# Substitutions in a minibinder against a Nudix hydrolase domain

Target, a Nudix hydrolase domain-containing protein from the Terrabacteria group: MVVSAGLLLHRTGPSGPEVFLAHMGGPFWRNRPRAWSIPKGLVEAGEQPDATALREFAEEIGVPAPVGAADLTDLGEFRQASGKRVRVFAAAASGFSVDTVRSNTVRLELPRGSGRFVEVPEVDDARWVGVDQARELVVAGQVPALDALVALGS

Starting binder, 68 residues: MKKEAIEELIDYLFGKGEEYENFYINFMIKWAKEKEGKDFDDEDELLEFIEDDGLLQDFVDEILKAYQ

Predicted complex (target, then binder):
């Protein structure tokens, strides 16, 4: 079973609660209406999911997460349509911001065998988004994680 | 990432109109069912699956071949 872990940072914004989202990179996401995501990645062998969430945040955003494992609240697992499961950890991060994302990349050969490569970043933008807007921007399987976060703040 | 190479791929695969984008999406749905046995009704989650499972290069190779 493949399990991913993600870090859902949140804060109180001027118009209500906000969450920190990553925009998925590359040409195939450019025109998609739901191209934003909680920063997340695969749990590696021997790794705890909370450690994965922190590691993947750093790899995808390009700066360390502004919180440690002791700051995390476990929201549980959320199933995507593919059958994959994402464990989501929440943390408050009111002072955190990022000017420029420097994400890991994937190389594509175009076409295969040509020696011509492009690097596609996993994440090409990241920003704070109001939770109501975030429900429209994330891939559909992540909306329940946003709802879980809001339920905690009630 | 080099913007010119990515835009060249997009121009080739999608043209500049919605007809090519619909072809790409329909190809992606068919490809996932035939090659991976996955039946998706959410295109954004299908694309995420292709990328997360390291299938993006294989997918790109096959869609480029289909245009030849």
């Amino acid at each position: 079973m493949v399990v991913s872990a993600g870090l859902l940072l949140h804060r109180t914004g001027p118009s209500g609660p906000e969450v920190f989202l990553a925009h998925m990179g590359g040409p195939f996401w450019r025109n998609r209406p739901r191209a934003w995501s909680i920063p997340k990645g695969l749990v590696e062998a021997g790794e705890q999911p909370d450690a994965t969430a922190l590691r993947e945040f750093a790899e995808e955003i390009g700066v360390p997460a502004p919180v440690g494992a002791a700051d995390l609240t476990d929201l549980g697992e959320f199933r995507q349509a593919s059958g994959k499961r994402v464990r989501v950890f929440a943390a408050a991060a009111s002072g955190f911001s990022v000017d420029t994302v420097r994400s890991n990349t994937v190389r594509l050969e175009l076409p295969r065998g040509s020696g011509r490569f492009v690097e596609v970043p996993e994440v090409d933008d990241a920003r704070w988004v109001g939770v109501d807007q975030a429900r429209e921007l994330v891939v559909a399987g992540q909306v329940p994680a946003l709802d879980a976060l809001v339920a905690l703040g009630s | 990432m080099k913007k010119e190479a990515i835009e060249e791929l997009i121009d080739y695969l999608f043209g500049k109109g919605e007809e090519y984008e619909n072809f790409y999406i329909n190809f992606m749905i068919k490809w996932a069912k035939e090659k991976e046995g996955k039946d998706f009704d959410d295109e954004d989650e299908l694309l995420e699956f292709i990328e997360d499972d390291g299938l993006l290069q294989d997918f790109v190779d096959e869609i480029l071949k289909a245009y030849q």

The site on the target includes a loop carrying Pro27, Phe28, Trp29 and Arg32, and nonpolar strand residues such as Leu108, Leu110 and Val120. The target also presents a short loop at Ala81 and Ser82, and positive charges at Lys40, Lys84 and Arg112.

All structures and outcomes are computed: a model's judgment of the interface, rather than an experiment, settles each ranking. The starting binder has no reliable placement on the target and serves as the first running best.

## M1L and E8I

What happens with M1L at the binder's N terminus and E8I in helix 1?

Prediction: The variant ranks about the same. Neither the nonpolar swap nor the loss of a charge gives the binder a definite placement, so the starting design stays.

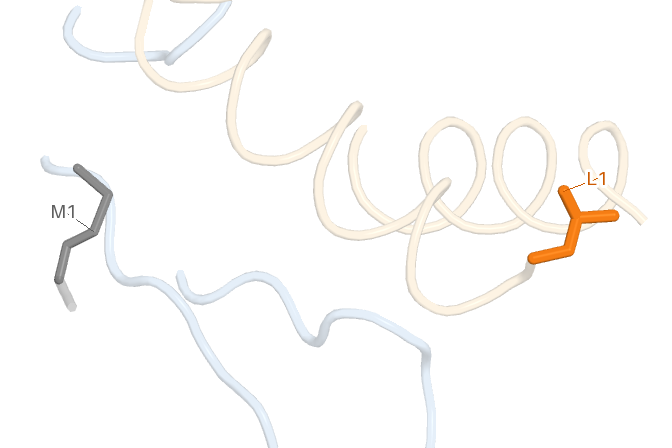
M1L, with the old binder laid onto the new pose: the old side chain is gray, the new one orange, and target residues, blue in other close-ups, are too distant to draw. Here and below, any dashes link polar atoms that lie close in one sampled model; the text follows the consensus of the predictions, so the two can differ.

## Y24F and F49Y

What if Y24F removes a hydroxyl in helix 2 while F49Y adds one in helix 3?

Prediction: Predicted affinity is essentially unchanged. Both positions remain aromatic and the complex remains uncertain, leaving no contacts to compare. Neither substitution is kept.

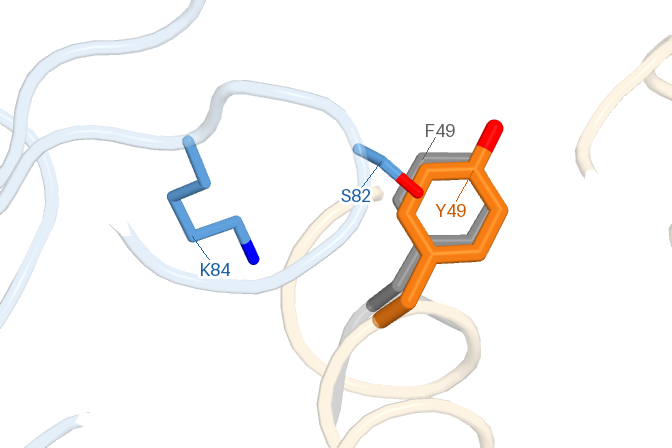
F49Y with target Ser82 and Lys84.

## L47I

Does swapping leucine for its isomer in helix 3, L47I, matter?

Prediction: The variant ranks better and becomes the running best. The binder now takes a defined position, with Ile47 against target Phe28, Trp29 and Arg32. Isoleucine branches closer to the backbone than leucine, a shape that may fit this aromatic loop more closely.

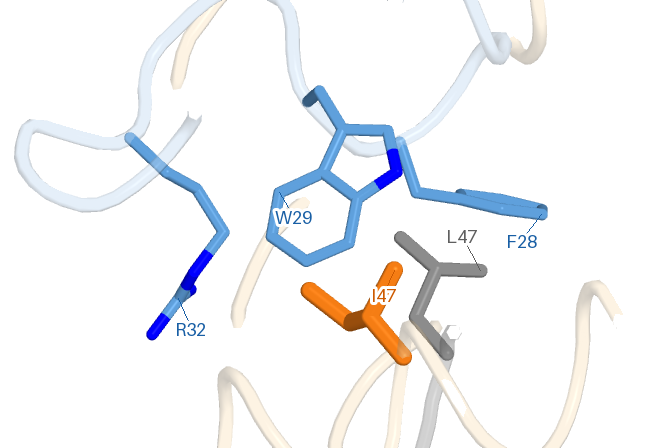
L47I with target Phe28, Trp29 and Arg32.

## I47M and L56A

How does the binder respond to I47M in helix 3 and L56A in helix 4?

Prediction: Predicted affinity falls sharply, and the pair is dropped. In the running best, Ile47 meets target Phe28, Trp29 and Arg32, while Leu56 meets target Phe28 and Leu108. The variant cannot be placed reliably. Flexible methionine and small alanine could each loosen the packing around target Phe28.

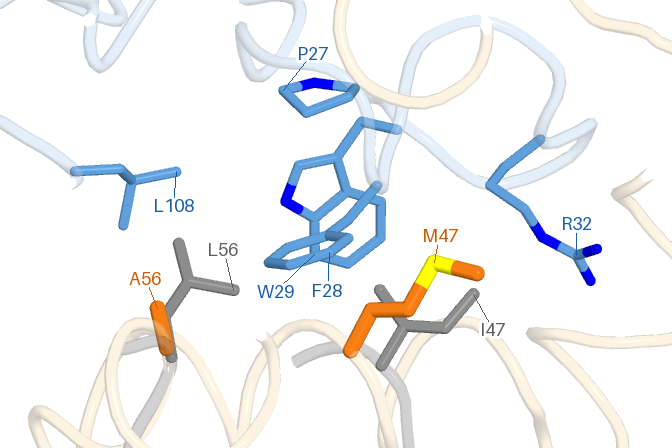
I47M and L56A with target Pro27, Phe28, Trp29, Arg32 and Leu108.

## I6M and D61W

What follows from I6M in helix 1 and D61W in helix 4?

Prediction: This variant ranks far worse and is set aside. Beforehand, Ile6 rests on target Pro111 and Asp61 forms a salt bridge with target Arg112; afterward, the placement is uncertain. Tryptophan cannot replace that charge pair, a plausible cause, though I6M may contribute.

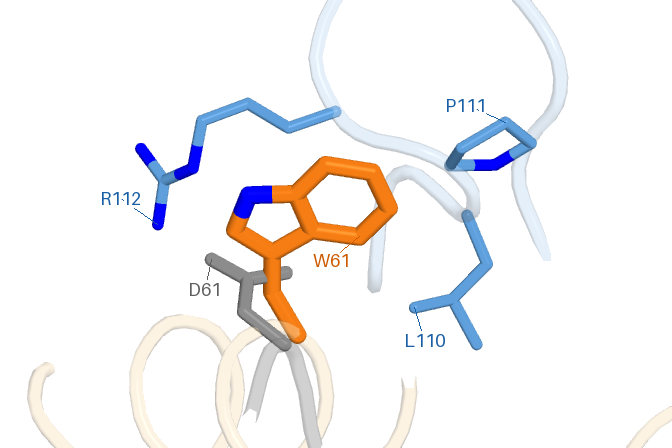
D61W with target Leu110, Pro111 and Arg112.

## L13R and V60Y

What do L13R in helix 1 and V60Y in helix 4 do together?

Prediction: The variant ranks worse, so the running best stands. Leu13 lies against target Phe28 and Val60 grazes target Leu110, but no dependable complex emerges once they are replaced. A charge in a nonpolar contact may be costly, as may a bulky ring in valine's place.

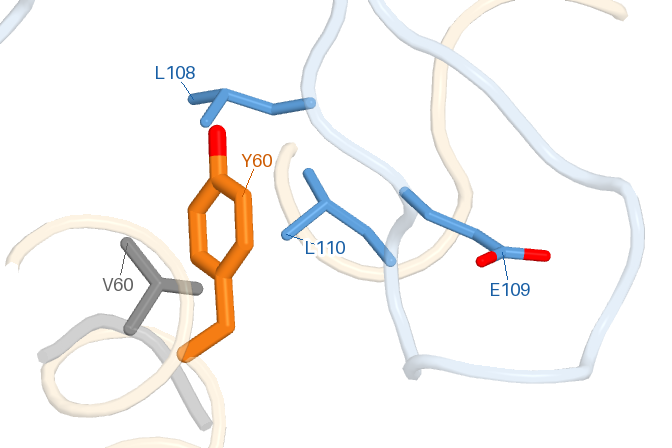
V60Y, with the variant laid onto the earlier design's pose, beside target Leu108, Glu109 and Leu110.

## L56V and F59V

What if L56V and F59V shrink two side chains in helix 4?

Prediction: Predicted affinity rises, and both substitutions carry forward. Val56 retains leucine's contacts with target Phe28 and Leu108 and adds target Pro27; position 59 still meets target Phe28. Binder Tyr12 gains packing with target Phe28 and a backbone hydrogen bond to target Asn31, although other contacts disappear, including Tyr24's with target Phe28. The smaller side chains may let helix 1 settle closer.

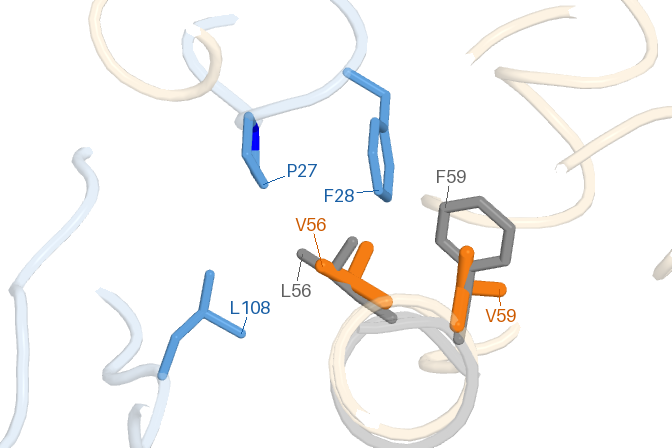
L56V and F59V with target Pro27, Phe28 and Leu108.

## K38A and I50L

How do K38A in a binder loop and I50L in helix 3 fare?

Prediction: The pair ranks far worse and is discarded. Lys38 only brushes target Ser82, while Ile50 sits against target Phe28; neither replacement holds a consistent contact. Binder Tyr12 and Glu51 also lose hydrogen bonds to target Asn31 and Phe28, respectively. Despite some new polar contacts, this suggests a disturbed fit along the aromatic loop.

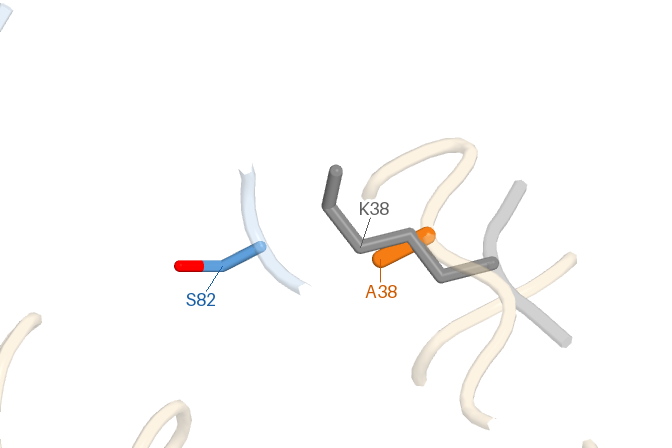
K38A with target Ser82.

## I6T and Q57D

What is the effect of I6T in helix 1 with Q57D in helix 4?

Prediction: Predicted affinity falls, and neither is kept. Gln57 reaches target Leu108, Glu109 and Arg112 and hydrogen-bonds to the Glu109 backbone, whereas Asp57 retains only target Leu108. Thr6 loses isoleucine's faint contacts around target Pro111. Aspartate's shorter reach and lack of a side-chain hydrogen-bond donor may matter, but its effect is not isolated.

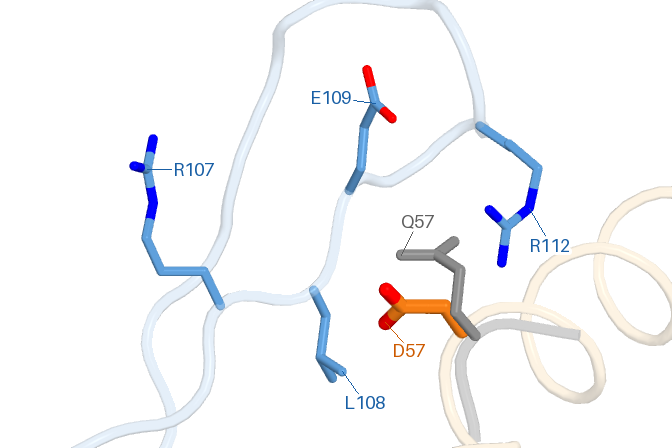
Q57D with target Arg107, Leu108, Glu109 and Arg112.

## L9F and E21D

Where does L9F in helix 1, paired with E21D in helix 2, leave the design?

Prediction: The ranking holds roughly level, and the running best is unchanged. Leu9 skims target Leu110, while Phe9 finds no regular partner. Binder position 21 trades a salt bridge with target Arg32 for a hydrogen bond to target Asn31, which loses its bond to binder Tyr12. Gains and losses may offset one another.

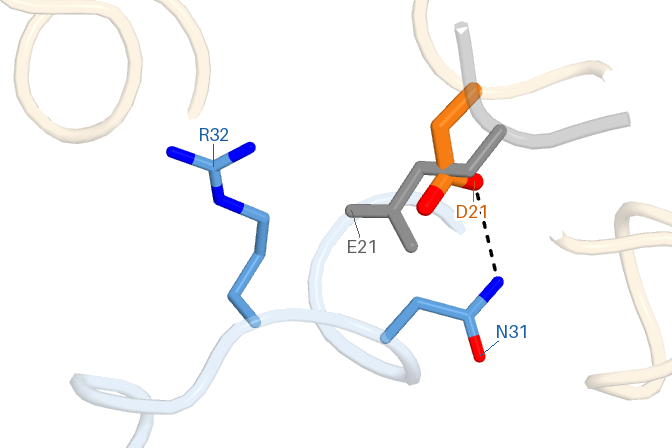
E21D with target Asn31 and Arg32.

## Y12K and E45D

What about Y12K in helix 1 and E45D in helix 3?

Prediction: The variant ranks worse and is not adopted. Lys12 gives up tyrosine's contacts with target Phe28 and Asn31. Where Glu45 touches target Ala81, Asp45 hydrogen-bonds to target Gln80 and the backbone of target Ala81 and Ser82. Lost aromatic packing may outweigh those bonds, though contacts shift elsewhere too.

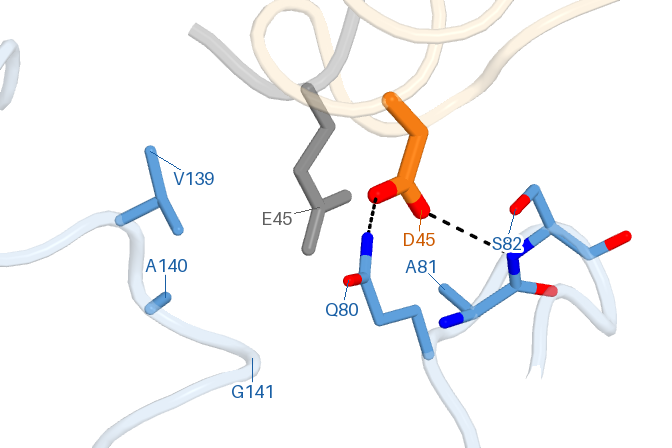
E45D with target Gln80, Ala81, Ser82 and Val139 through Gly141.

## L13F

What does an aromatic ring do in helix 1, as L13F?

Prediction: It ranks better, giving a new running best. Phe13 keeps leucine's contacts with target Pro27 and Phe28 and extends to target Leu108. Binder Ile6 and Ile10 gain packing with target Leu110 and Val118, respectively, while binder Ile50 and Val60 lose contacts. The larger ring appears to bridge the target's loop and its nonpolar strands.

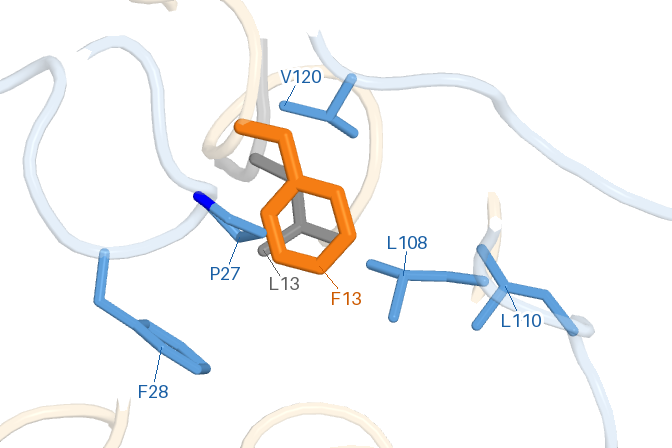
L13F with target Pro27, Phe28, Leu108, Leu110 and Val120.

## E51D and D53E

What if E51D and D53E exchange the lengths of two acids in helix 3?

Prediction: Predicted affinity rises, and both join the running best. Glu51 contacts target Gly26, Trp29 and the Phe28 backbone; Asp51 instead hydrogen-bonds to target Trp29. Position 53 loses its salt bridge with target Lys84. Meanwhile, binder Leu9, Phe13 and Phe14 gain target Phe28, Val120 and Pro121, respectively, so the benefit may come indirectly from closer packing of helix 1.

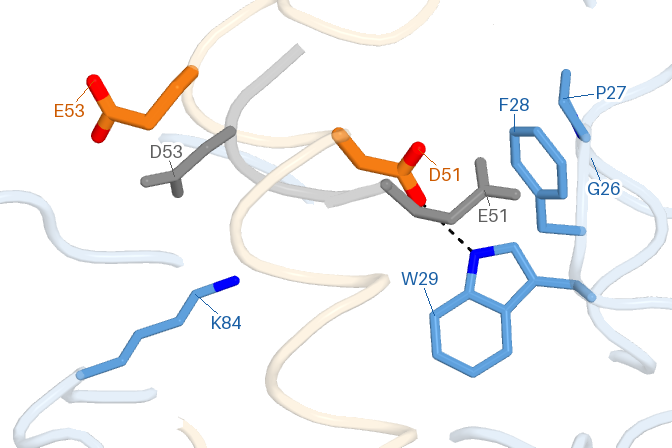
E51D and D53E with target Gly26, Pro27, Phe28, Trp29 and Lys84.

## F13L

What happens when F13L returns leucine to helix 1?

Prediction: The variant ranks far worse, so Phe13 stays. The ring spans target Pro27, Phe28, Leu108 and Val120, whereas leucine reaches only Pro27. New salt bridges to target Lys40 and Lys84 do not compensate. Together with L13F, this supports the idea that a broad aromatic side chain suits this patch.

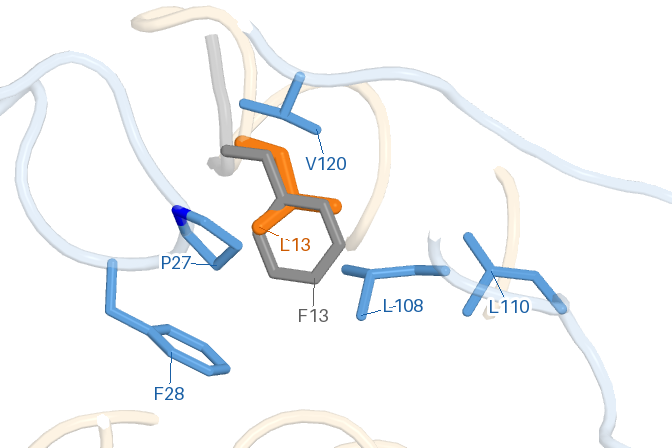
F13L with target Pro27, Phe28, Leu108, Leu110 and Val120.

## E45R

How does a charge reversal in helix 3, E45R, play out?

Prediction: Predicted affinity falls steeply, and Glu45 is retained. Glutamate here hydrogen-bonds to the backbone of target Ala81 and Ser82 and to the serine's side chain. Arginine merely touches target Ala81. It probably cannot replace a hydrogen-bond acceptor, and its charge may be unwelcome near target Lys84.

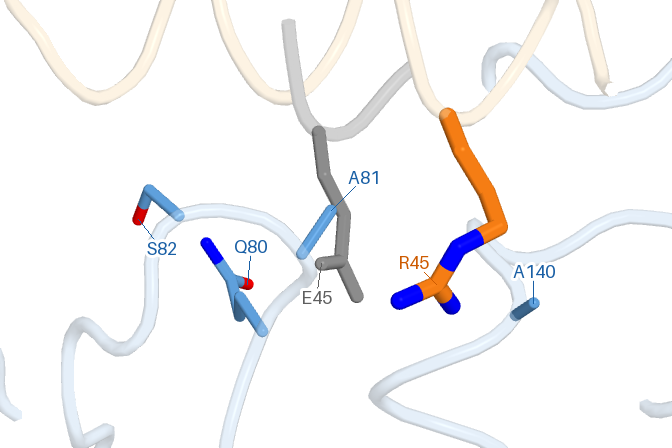
E45R with target Gln80, Ala81, Ser82 and Ala140.

## E21D

What does E21D in helix 2 do on its own?

Prediction: It ranks far worse, and Glu21 remains. Both acids form a salt bridge with target Arg32, so the local contact does not explain the result. Binder Phe13 and Phe14 lose target Val120, and Phe14 also loses target Pro121; perhaps holding the bridge with a shorter side chain shifts the binder. The same substitution alongside L9F leaves an earlier design about level, so its cost seems to depend on context.

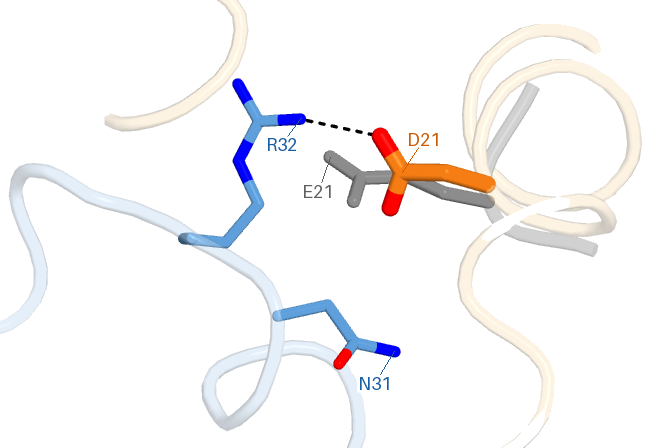
E21D with target Asn31 and Arg32.

## What this target wants from a binder

The overall best design carries L13F, L47I, E51D, D53E, L56V and F59V. It ranks far better than the start and has a confidently predicted interface.

Final sequence: MKKEAIEELIDYFFGKGEEYENFYINFMIKWAKEKEGKDFDDEDELIEFIDDEGLVQDVVDEILKAYQ

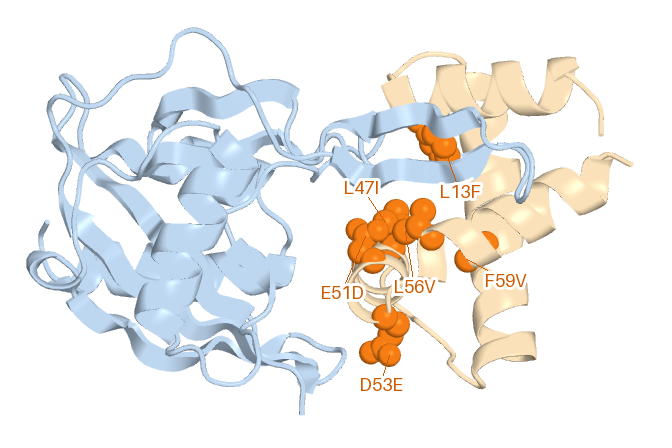
The whole final complex, with the target pale blue, the binder pale orange and side chains that differ from the start as orange spheres.

The predictions favor closely fitted nonpolar side chains around target Phe28 and across to target Leu108 and Val120. Single substitutions give the clearest support to an aromatic ring at binder position 13 and isoleucine at 47. Valines at 56 and 59 are favored as a pair, and binder Tyr12 and Phe14 extend the packed surface.

Around that core, the predictions favor acids facing the target's hydrogen-bond donors and positive charges. Binder Glu45 meets the target's Ala81–Ser82 loop, Glu21 pairs with target Arg32, and Asp61 with target Arg112. Asp51, favored together with Glu53, bonds to target Trp29, while binder Gln57 reaches the backbone of target Glu109.

In the final design, the predictions argue against leucine at binder position 13, arginine at 45 and aspartate at 21. Paired substitutions suggest, less certainly, avoiding positive charge at 12 or 13, alanine at 56 and tryptophan at 61. Even substitutions that preserve charge or size can move predicted affinity, so side-chain length and branching deserve as much attention as chemical class.